# Antibody recognition of an acyl carrier protein

The target is an acyl carrier protein from Oxalobacteraceae, a member of a family of small proteins that carry acyl chains between enzymes. Its binding site centers on the helical stretch from S38 to D50, where hydrophobic side chains lie among acidic ones, and extends into nearby loops.

Target sequence: MQLANIKERIATCLEKNLDTDRQKLLSDTPFTDLDYDSLTMAEIIFMLEDEFNVKFDNVSSNDYPTNLTDLAKQIQQLLPSGAEVSTASTVPVGTMLQPGAQQC

Starting antibody Fv: VH: EVQLVQSGAEVKKPGESLKISCKGSGYDSNRLIIGWVRQMPGKGLEWMGVILFRKGDTRYSPSFQGQVTISADKSISTAYLQWSSLKASDTAMYYCARTEPDQGPYGITLGMDVWGKGTTVTVSS VL: QSVLTQPPSASGTPGQRVTISCSGSSSNIGGSYVYWYQQLPGTAPKLFIYRNNERPSGVPDRFSGSKSGTSASLAISGLRSEDEADYYCAAWDLSLQALVFGTGTKVTVL

Here is the predicted structure of the unmutated complex.
């Protein structure tokens, strides 16, 4: 999946669920300048794990995402090889959806 | 000071439903993170899952996914653990515990620094 | 399904040092912080060690934690009768996306 597509999906999720200005996200405004604290980052992690069907490494990485592009790059690395979005099919929607989880 | 008050002991029959509660006080309910831990009689601790109150995000241990429902009502700072159909094997002590988000990398570390006193659930014929 | 393995018991006389091991894997202890809980008989667990080796306020400094590779250790120096309890390690398992507890160790003061 291309990085630009991942960034747009993340921006949509965060705009919808955190009421954040989409343009600030896409401009790579640092998350600290958006007042995202550690709780907000935990919520983002859960949301994106569900959206992309990935599992973040929460303790072994010293590569903290500081902005949208950093976060999108980490997701890109976690996506399975050969994971493609079919142009002719519906994207699988939350095949691992959990009760009480937020929706992008 | 954060305190967690759990609902009273329950004696139930197999097949009955149950919802037990854990009320937090002394903390902003939007920032509460509550985990549930089972301890079967004479056994060790088992993590069941966690809920982040602000958005209702939940995670379940694979052992409990589909077996229970974790929910919250943040207007009264209360988390819930719910069974639709109890089994005798659900007989246990159930603790709720607060965690604080770790300041580390992405770290939702689930160090549980405040614990309720537990709710005893007995399921027998 | 992952369980952190602890010895079922450990014992010592007052003043001795007791060490409790906790054995895991790269998916849990190897990549995540280790926590230790004390559970006195008939009570809720209490957090004694977080982030591998840090103590919450009110926990005596004779309790210390350490981590090496996929294993962790809790040491109790100057053992006292009030230390008689069950002790559990815990760590997040990245493969399960769940917190896993150790099997528990009953510490007995002789």
């Amino acid at each position: 999946m291309q990085l630009a597509n991942i960034k747009e999906r993340i921006a949509t999720c965060l705009e919808k669920n955190l009421d954040t200005d989409r343009q600030k996200l896409l401009s790579d405004t640092p998350f600290t300048d958006l007042d995202y604290d550690s709780l907000t980052m935990a919520e983002i992690i859960f949301m994106l794990e569900d959206e992309f069907n990935v599992k973040f490494d929460n303790v072994s990485s010293n590569d903290y995402p500081t902005n949208l592009t950093d976060l999108a790059k980490q997701i890109q690395q976690l996506l399975p090889s050969g994971a493609e979005v079919s142009t002719a099919s519906t994207v699988p929607v939350g095949t691992m959806l959990q009760p009480g989880a937020q929706q992008c | 000071e954060v305190q967690l008050v759990q609902s009273g002991a329950e004696v139930k029959k197999p097949g009955e439903s149950l919802k037990i509660s854990c009320k937090g006080s002394g903390y902003d309910s939007n920032r509460l993170i509550i985990g549930w831990v089972r301890q079967m009689p004479g056994k060790g601790l088992e993590w069941m899952g966690v809920i982040l109150f602000r958005k209702g995000d939940t995670r379940y241990s694979p052992s409990f996914q589909g077996q229970v429902t974790i929910s919250a009502d943040k207007s009264i700072s209360t988390a819930y653990l719910q069974w639709s159909s109890l089994k005798a094997s659900d007989t246990a002590m159930y603790y709720c515990a607060r965690t604080e988000p770790d300041q580390g990398p992405y770290g939702i570390t689930l160090g549980m620094d405040v614990w309720g006193k537990g709710t005893t659930v007995t399921v027998s014929s | 399904q992952s369980v952190l393995t602890q010895p079922p018991s450990a014992s010592g006389t007052p003043g001795q040092r007791v060490t409790i091991s906790c054995s895991g894997s790269s998916s849990n202890i190897g990549g995540s912080y280790v926590y230790w809980y004390q559970q006195l008989p008939g009570t809720a667990p209490k957090l004694f060690i977080y982030r591998n080796n840090e103590r919450p306020s009110g926990v005596p400094d004779r309790f210390s934690g350490s981590k090496s590779g996929t294993s962790a250790s809790l040491a109790i120096s100057g053992l006292r009768s009030e230390d008689e309890a069950d002790y559990y390690c815990a760590a997040w398992d990245l493969s399960l996306q769940a917190l896993v507890f150790g099997t528990g160790t009953k510490v007995t003061v002789l």

Numbering is sequential along each chain and follows no antibody scheme. Every structure and outcome here is computed, and none has experimental backing. Each step edits the incumbent, the best design so far, and is judged against it.

## Heavy-chain G56H

Per the model, heavy-chain G56H probably leaves recognition of the target intact. The glycine, in CDR-H2, only grazes target A101, and histidine finds no lasting partner, so the added ring seems to contribute little. The starting design remains the incumbent.

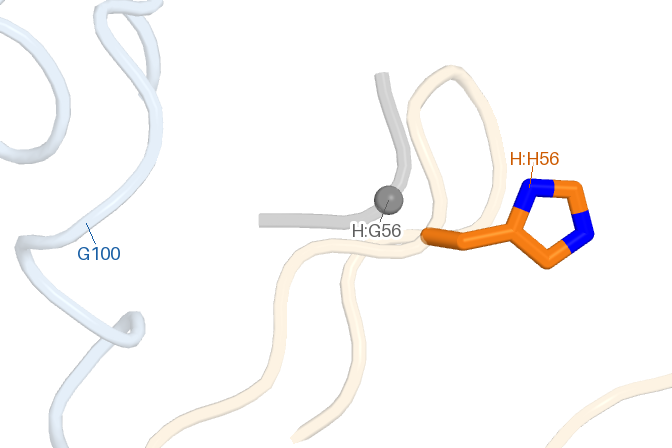
Heavy-chain G56H near target G100, with the old side chain in gray, the new one in orange and target residues in blue. Throughout, dashed lines are the polar contacts of just the one model drawn; only those that persist from model to model count as bonds in the text.

## Heavy-chain G56L and light-chain G31H

With the incumbent as the baseline, this pair keeps predicted affinity about level. Heavy-chain L56 brushes target Q98, P99 and G100 instead of A101. In CDR-L1, light-chain H31 trades glycine's faint contact with target V59 and S60 for one with S61. A backbone hydrogen bond appears between heavy-chain D102 and target S38, but both edited positions stay peripheral, and neither edit is kept.

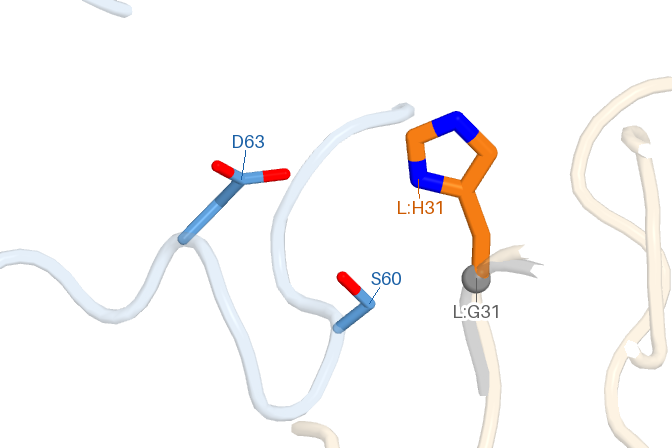
Light-chain G31H beside target S60 and D63, with the old binder superposed on the new pose.

## Heavy-chain R59Y/I108D

The computed outcome of heavy-chain R59Y/I108D is a less stable complex. R59, in CDR-H2, forms salt bridges with target E49 and D50, lies against F46 and hydrogen-bonds to its backbone. Heavy-chain I108, in CDR-H3, covers target A42 and F46. The variant cannot be placed reliably. Losing a positive charge and putting a carboxylate on a hydrophobic patch could each be responsible, and both edits are dropped.

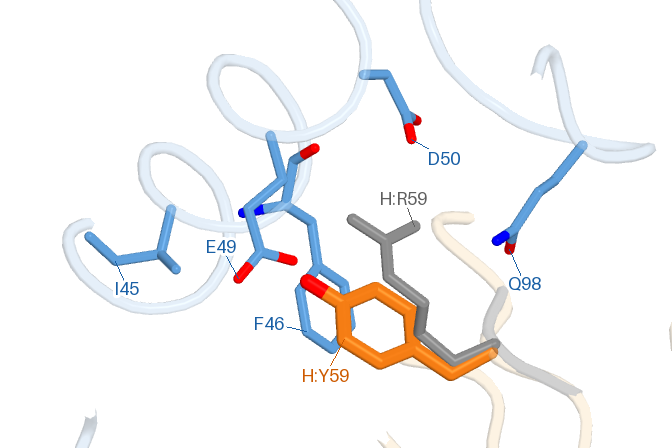
Heavy-chain R59Y superposed on the earlier pose, among target I45, F46, E49, D50 and Q98.

## Heavy-chain R54G

The model suggests that heavy-chain R54G impairs recognition. This CDR-H2 arginine rests against target L39 and E43, hydrogen-bonds to T40 and pairs with the charge of E43. Glycine can supply none of this, and no dependable pose emerges. The side chain is probably an anchor, although glycine may also loosen the loop. R54 stays.

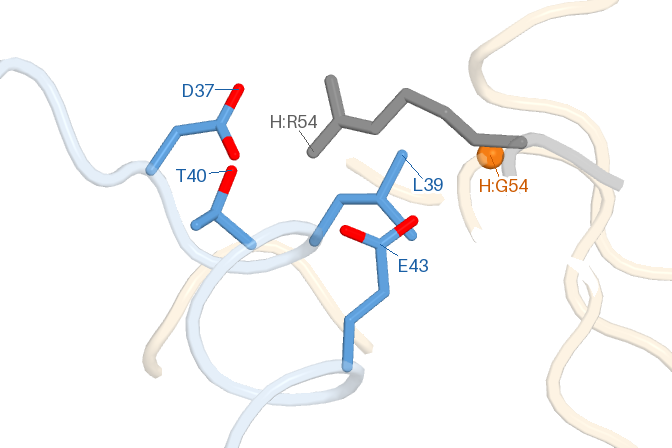
Heavy-chain R54G superposed on the earlier pose, facing target D37, L39, T40 and E43.

## Heavy-chain G111S

Against the incumbent, heavy-chain G111S holds expected affinity near baseline. Neither glycine nor serine at this CDR-H3 position keeps hold of the target. Heavy-chain D57 gains contact with target Q102, with no evident benefit, and the edit is not retained.

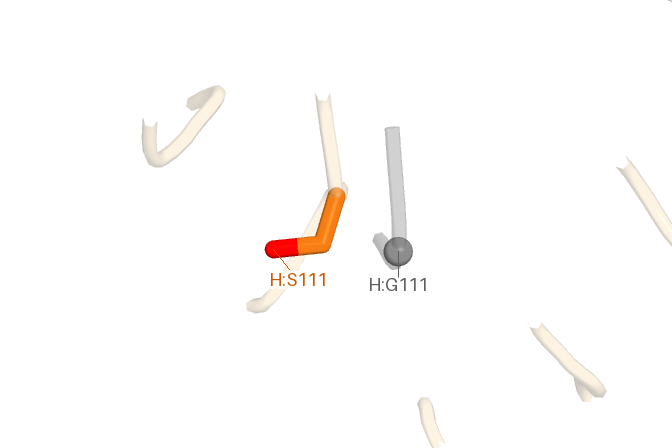
Heavy-chain G111S, with no target residue close enough to show.

## Heavy-chain G104A

Heavy-chain G104A leaves the modelled complex about as stable as before. Glycine skims target Y64, whereas alanine skims S38, and the backbone hydrogen bond from heavy-chain D102 to target S38 reappears. CDR-H3 seems to accommodate the methyl group without profiting from it, so the incumbent stands.

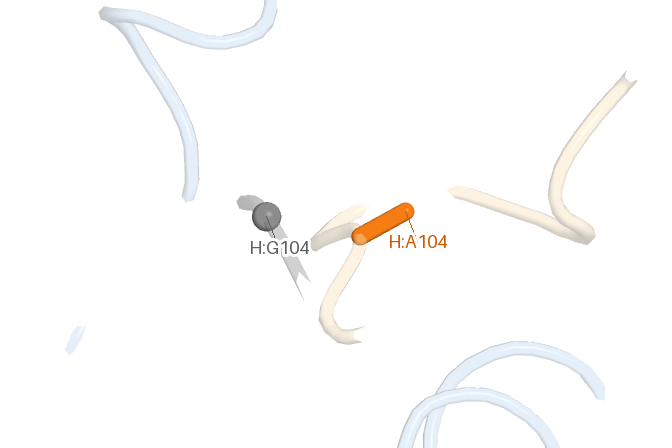
Heavy-chain G104A, with the old binder superposed on the new pose and no target residue in range.

## Heavy-chain K55H/R59N

Per the model, heavy-chain K55H/R59N probably weakens recognition. K55, in CDR-H2, donates a hydrogen bond to the backbone of target N17, while heavy-chain R59 engages target F46, E49 and D50. Both replacements are shorter and largely uncharged, plausibly a poor match for an acidic surface. The variant's position is uncertain and the two effects cannot be separated. Both edits are discarded.

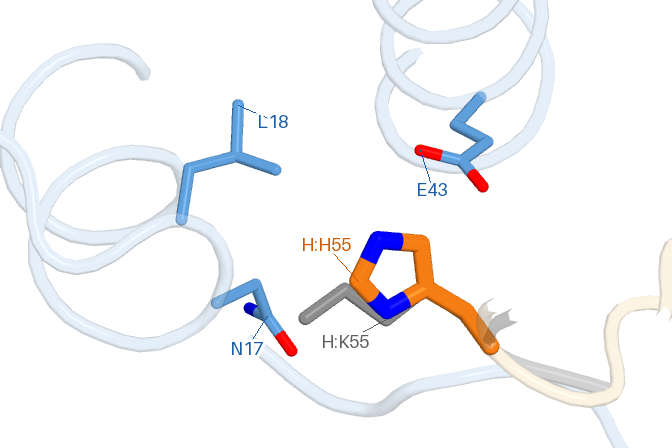
Heavy-chain K55H superposed on the earlier pose, near target N17, L18 and E43.

## Light-chain Q97W

Relative to the incumbent, light-chain Q97W keeps predicted affinity roughly the same. The CDR-L3 glutamine leans on target K55, whereas tryptophan lies against E49 and F56. The larger ring appears to exchange one contact surface for another of similar worth, and is not adopted.

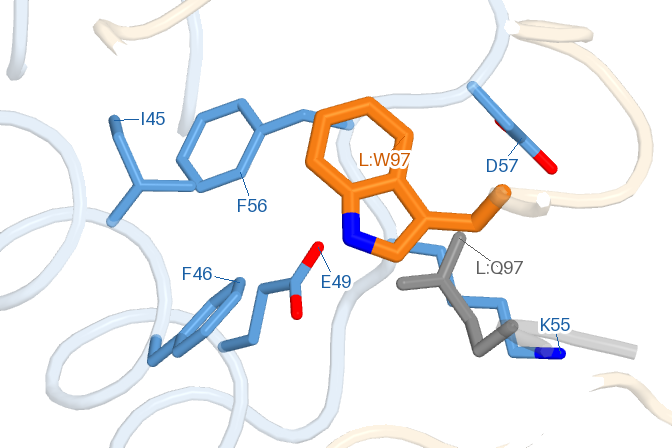
Light-chain Q97W among target I45, F46, E49, K55, F56 and D57.

## Heavy-chain K55R

The computed outcome of heavy-chain K55R is a much more stable complex. Lysine offers only its hydrogen bond to the backbone of target N17. Arginine hydrogen-bonds to N17 and to the backbone of Q102, and nestles against N17, M47 and Q102. The charge is unchanged, so the gain likely comes from the broad, flat guanidinium group, which can bond in several directions while covering more surface. This variant becomes the incumbent.

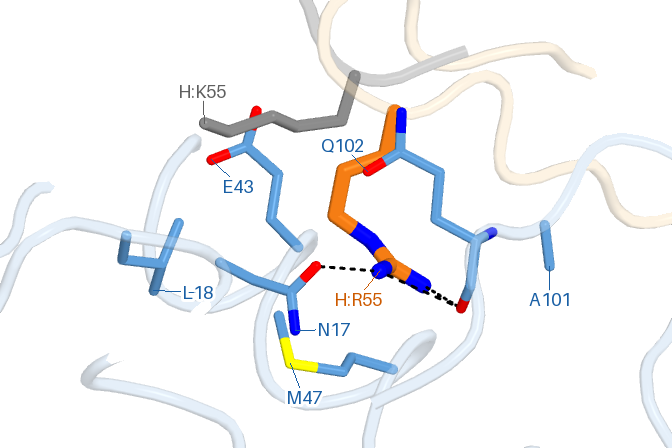
Heavy-chain K55R among target N17, L18, E43, M47, A101 and Q102.

## Heavy-chain G56S/R59E

The model indicates that heavy-chain G56S/R59E probably impairs recognition severely. Serine replaces a glycine that hardly reaches target A101, while glutamate would put a negative charge where arginine pairs with target E49 and D50. No trustworthy pose results. Repulsion is the likelier cause, since heavy-chain position 56 has tolerated larger residues, though neither edit is tested alone. The incumbent is retained.

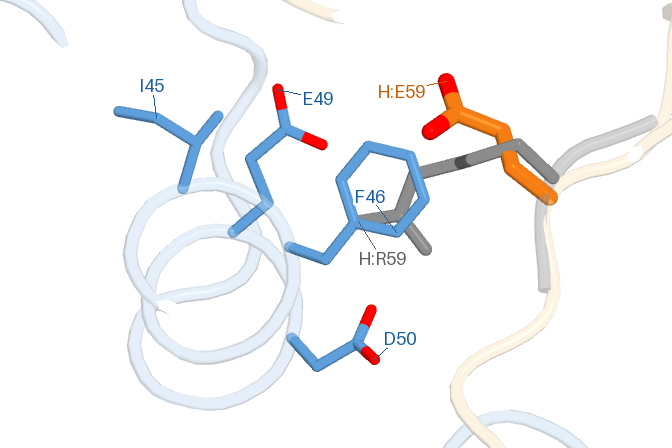
Heavy-chain R59E superposed on the earlier pose, opposite target I45, F46, E49 and D50.

## Heavy-chain D57L

With the incumbent as the baseline, heavy-chain D57L raises predicted affinity. The CDR-H2 aspartate touches target F46 but sits close to the like charge of D50. Leucine, of similar size, fits against E43, F46 and M47, presumably relieving repulsion while adding hydrophobic contact.

Its neighbors adjust. Heavy-chain R54 regains its hold on target L39 and T40. Heavy-chain R55 shifts its hydrogen bonding to the backbone of target N17, giving up its other N17 contacts and its bond to the Q102 backbone. D57L joins K55R in the incumbent.

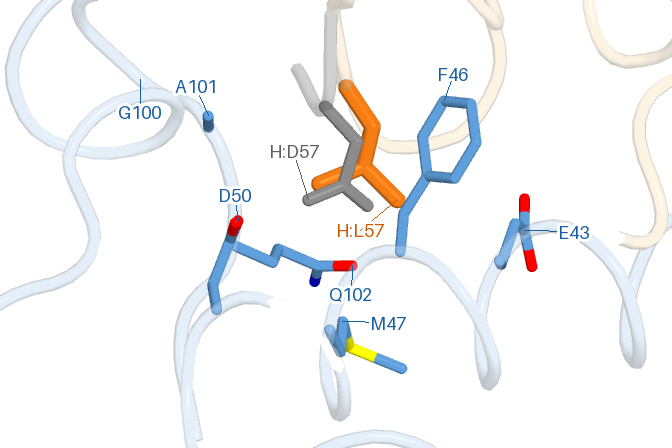
Heavy-chain D57L among target E43, F46, M47, D50, G100, A101 and Q102.

## Heavy-chain G56M/L110F

Heavy-chain G56M/L110F stabilizes the modelled complex. Methionine spreads over target Q98, G100 and A101, where glycine only grazed A101. In CDR-H3, leucine had no persistent contact, but phenylalanine reaches target A42 and F46.

The pose shifts as well. Heavy-chain I108 leaves target F46 and gains M41, heavy-chain I51 meets target Q98, and heavy-chain Y106 settles against target N62, while light-chain L94 releases target D57. Fuller hydrophobic coverage is a plausible explanation, but neither edit can be credited separately. Both are carried forward.

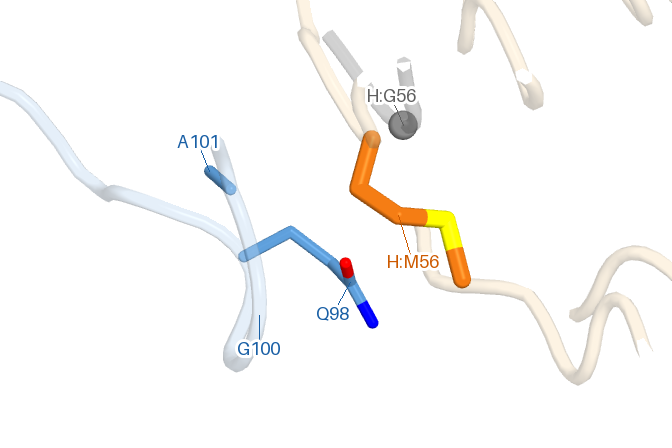
Heavy-chain G56M against target Q98, G100 and A101.

## Heavy-chain Q103R/Y106P

Per the model, heavy-chain Q103R/Y106P probably reduces recognition. In CDR-H3, glutamine rests on target Y64, whereas arginine finds no stable partner. Tyrosine lies against target N62, hydrogen-bonds to it and makes a backbone hydrogen bond with N58. Proline, which lacks both a hydroxyl and a backbone NH, contacts target Y64 instead.

Heavy-chain P101, I108 and F110 also lose target S38, M41 and A42, respectively, although the D102 backbone bond to S38 returns. The pair seems to unseat the loop, and is rejected.

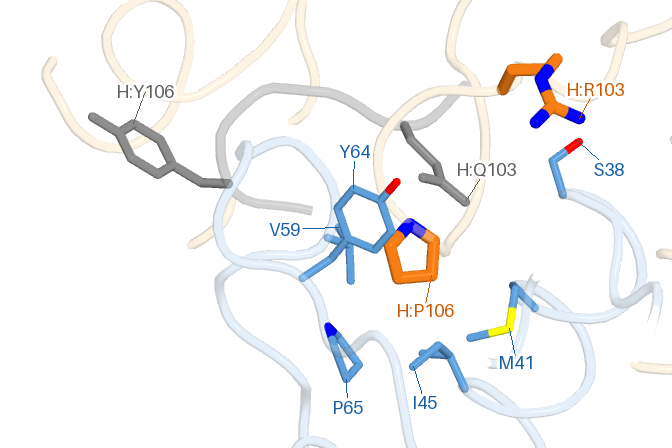
Heavy-chain Q103R/Y106P near target S38, M41, I45, V59, Y64 and P65, with the old binder superposed on the new pose.

## Heavy-chain G104M

Compared with the incumbent, heavy-chain G104M keeps expected affinity at about baseline. Glycine now has no consistent contact, and methionine only brushes target Y64. Heavy-chain Q65 gains a hydrogen bond to the backbone of target G94, and heavy-chain I108 moves from target M41 to F46. Heavy-chain Q103 and Y106 ease away from target Y64 and N62. These changes apparently cancel, and glycine stays.

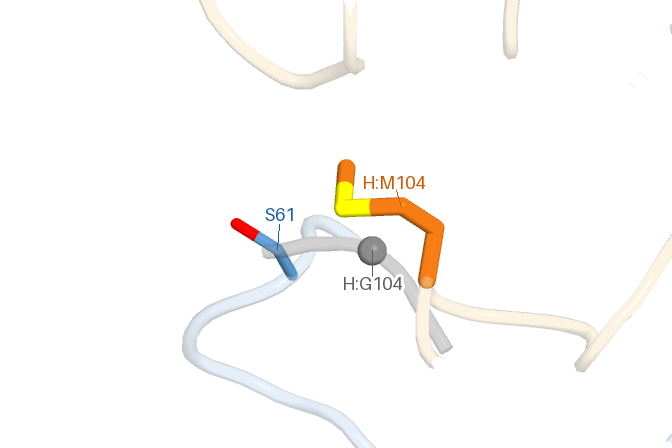
Heavy-chain G104M near target S61.

## Light-chain S26V

The predicted outcome of light-chain S26V is an essentially unchanged complex. Serine and valine alike make only glancing contact with target V59 from CDR-L1, probably too little for hydrophobicity to matter. Heavy-chain Y106 sits less snugly on target N62, and the edit is not kept.

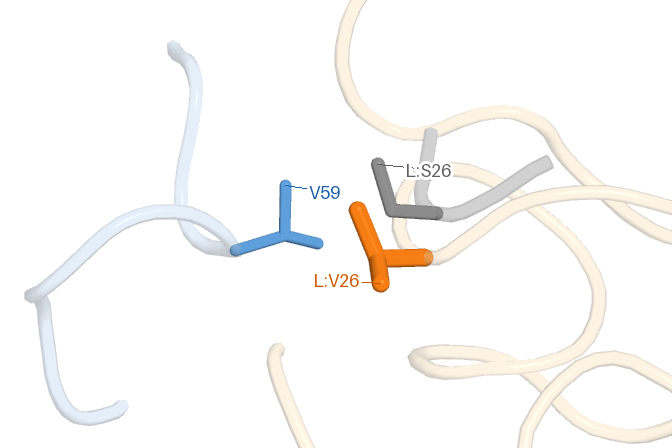
Light-chain S26V beside target V59.

## The resulting design

The best design carries heavy-chain K55R/G56M/D57L/L110F and the original light chain. It is predicted to bind far better than the start, with a confidently modelled interface.

Final sequence: VH: EVQLVQSGAEVKKPGESLKISCKGSGYDSNRLIIGWVRQMPGKGLEWMGVILFRRMLTRYSPSFQGQVTISADKSISTAYLQWSSLKASDTAMYYCARTEPDQGPYGITFGMDVWGKGTTVTVSS VL: QSVLTQPPSASGTPGQRVTISCSGSSSNIGGSYVYWYQQLPGTAPKLFIYRNNERPSGVPDRFSGSKSGTSASLAISGLRSEDEADYYCAAWDLSLQALVFGTGTKVTVL

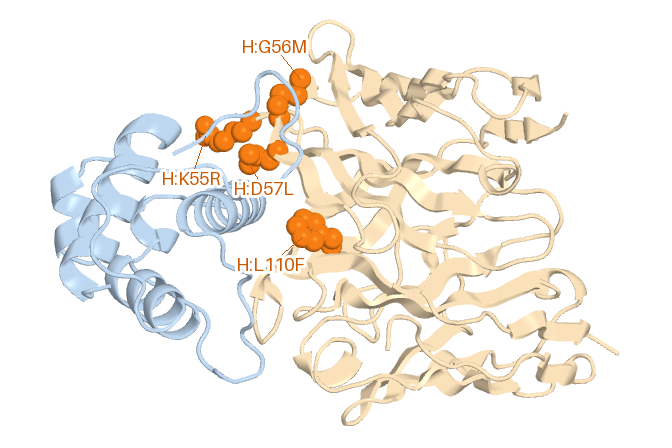
The final complex, with the target in pale blue, the binder in pale orange and the side chains changed from the start as orange spheres.

## What this target wants

The predictions favor a hydrophobic center bordered by arginines, supplied mainly by the heavy chain. Heavy-chain R54 and R55 meet target E43, with R55 also reaching N17 and Q102. Heavy-chain R59 pairs with target E49 and D50, and heavy-chain R31, though never varied, pairs with D37. At heavy-chain position 55, positive charge alone does not match the modelled benefit of arginine.

Over target M41, A42, F46 and M47, the favored side chains are nonpolar: heavy-chain L52, L57, I108 and F110. Heavy-chain M56, supported only together with F110, extends the interface toward the target's C-terminus. Heavy-chain Q103 and Y106 are best preserved, against target Y64 and against N58 and N62, respectively.

The predictions argue against acidic residues facing the target's central helix, against removing heavy-chain R54 or R59, and against disturbing how CDR-H3 sits. The larger side chains tried at heavy-chain positions 104 and 111 and at the light-chain rim bring no clear computed gain.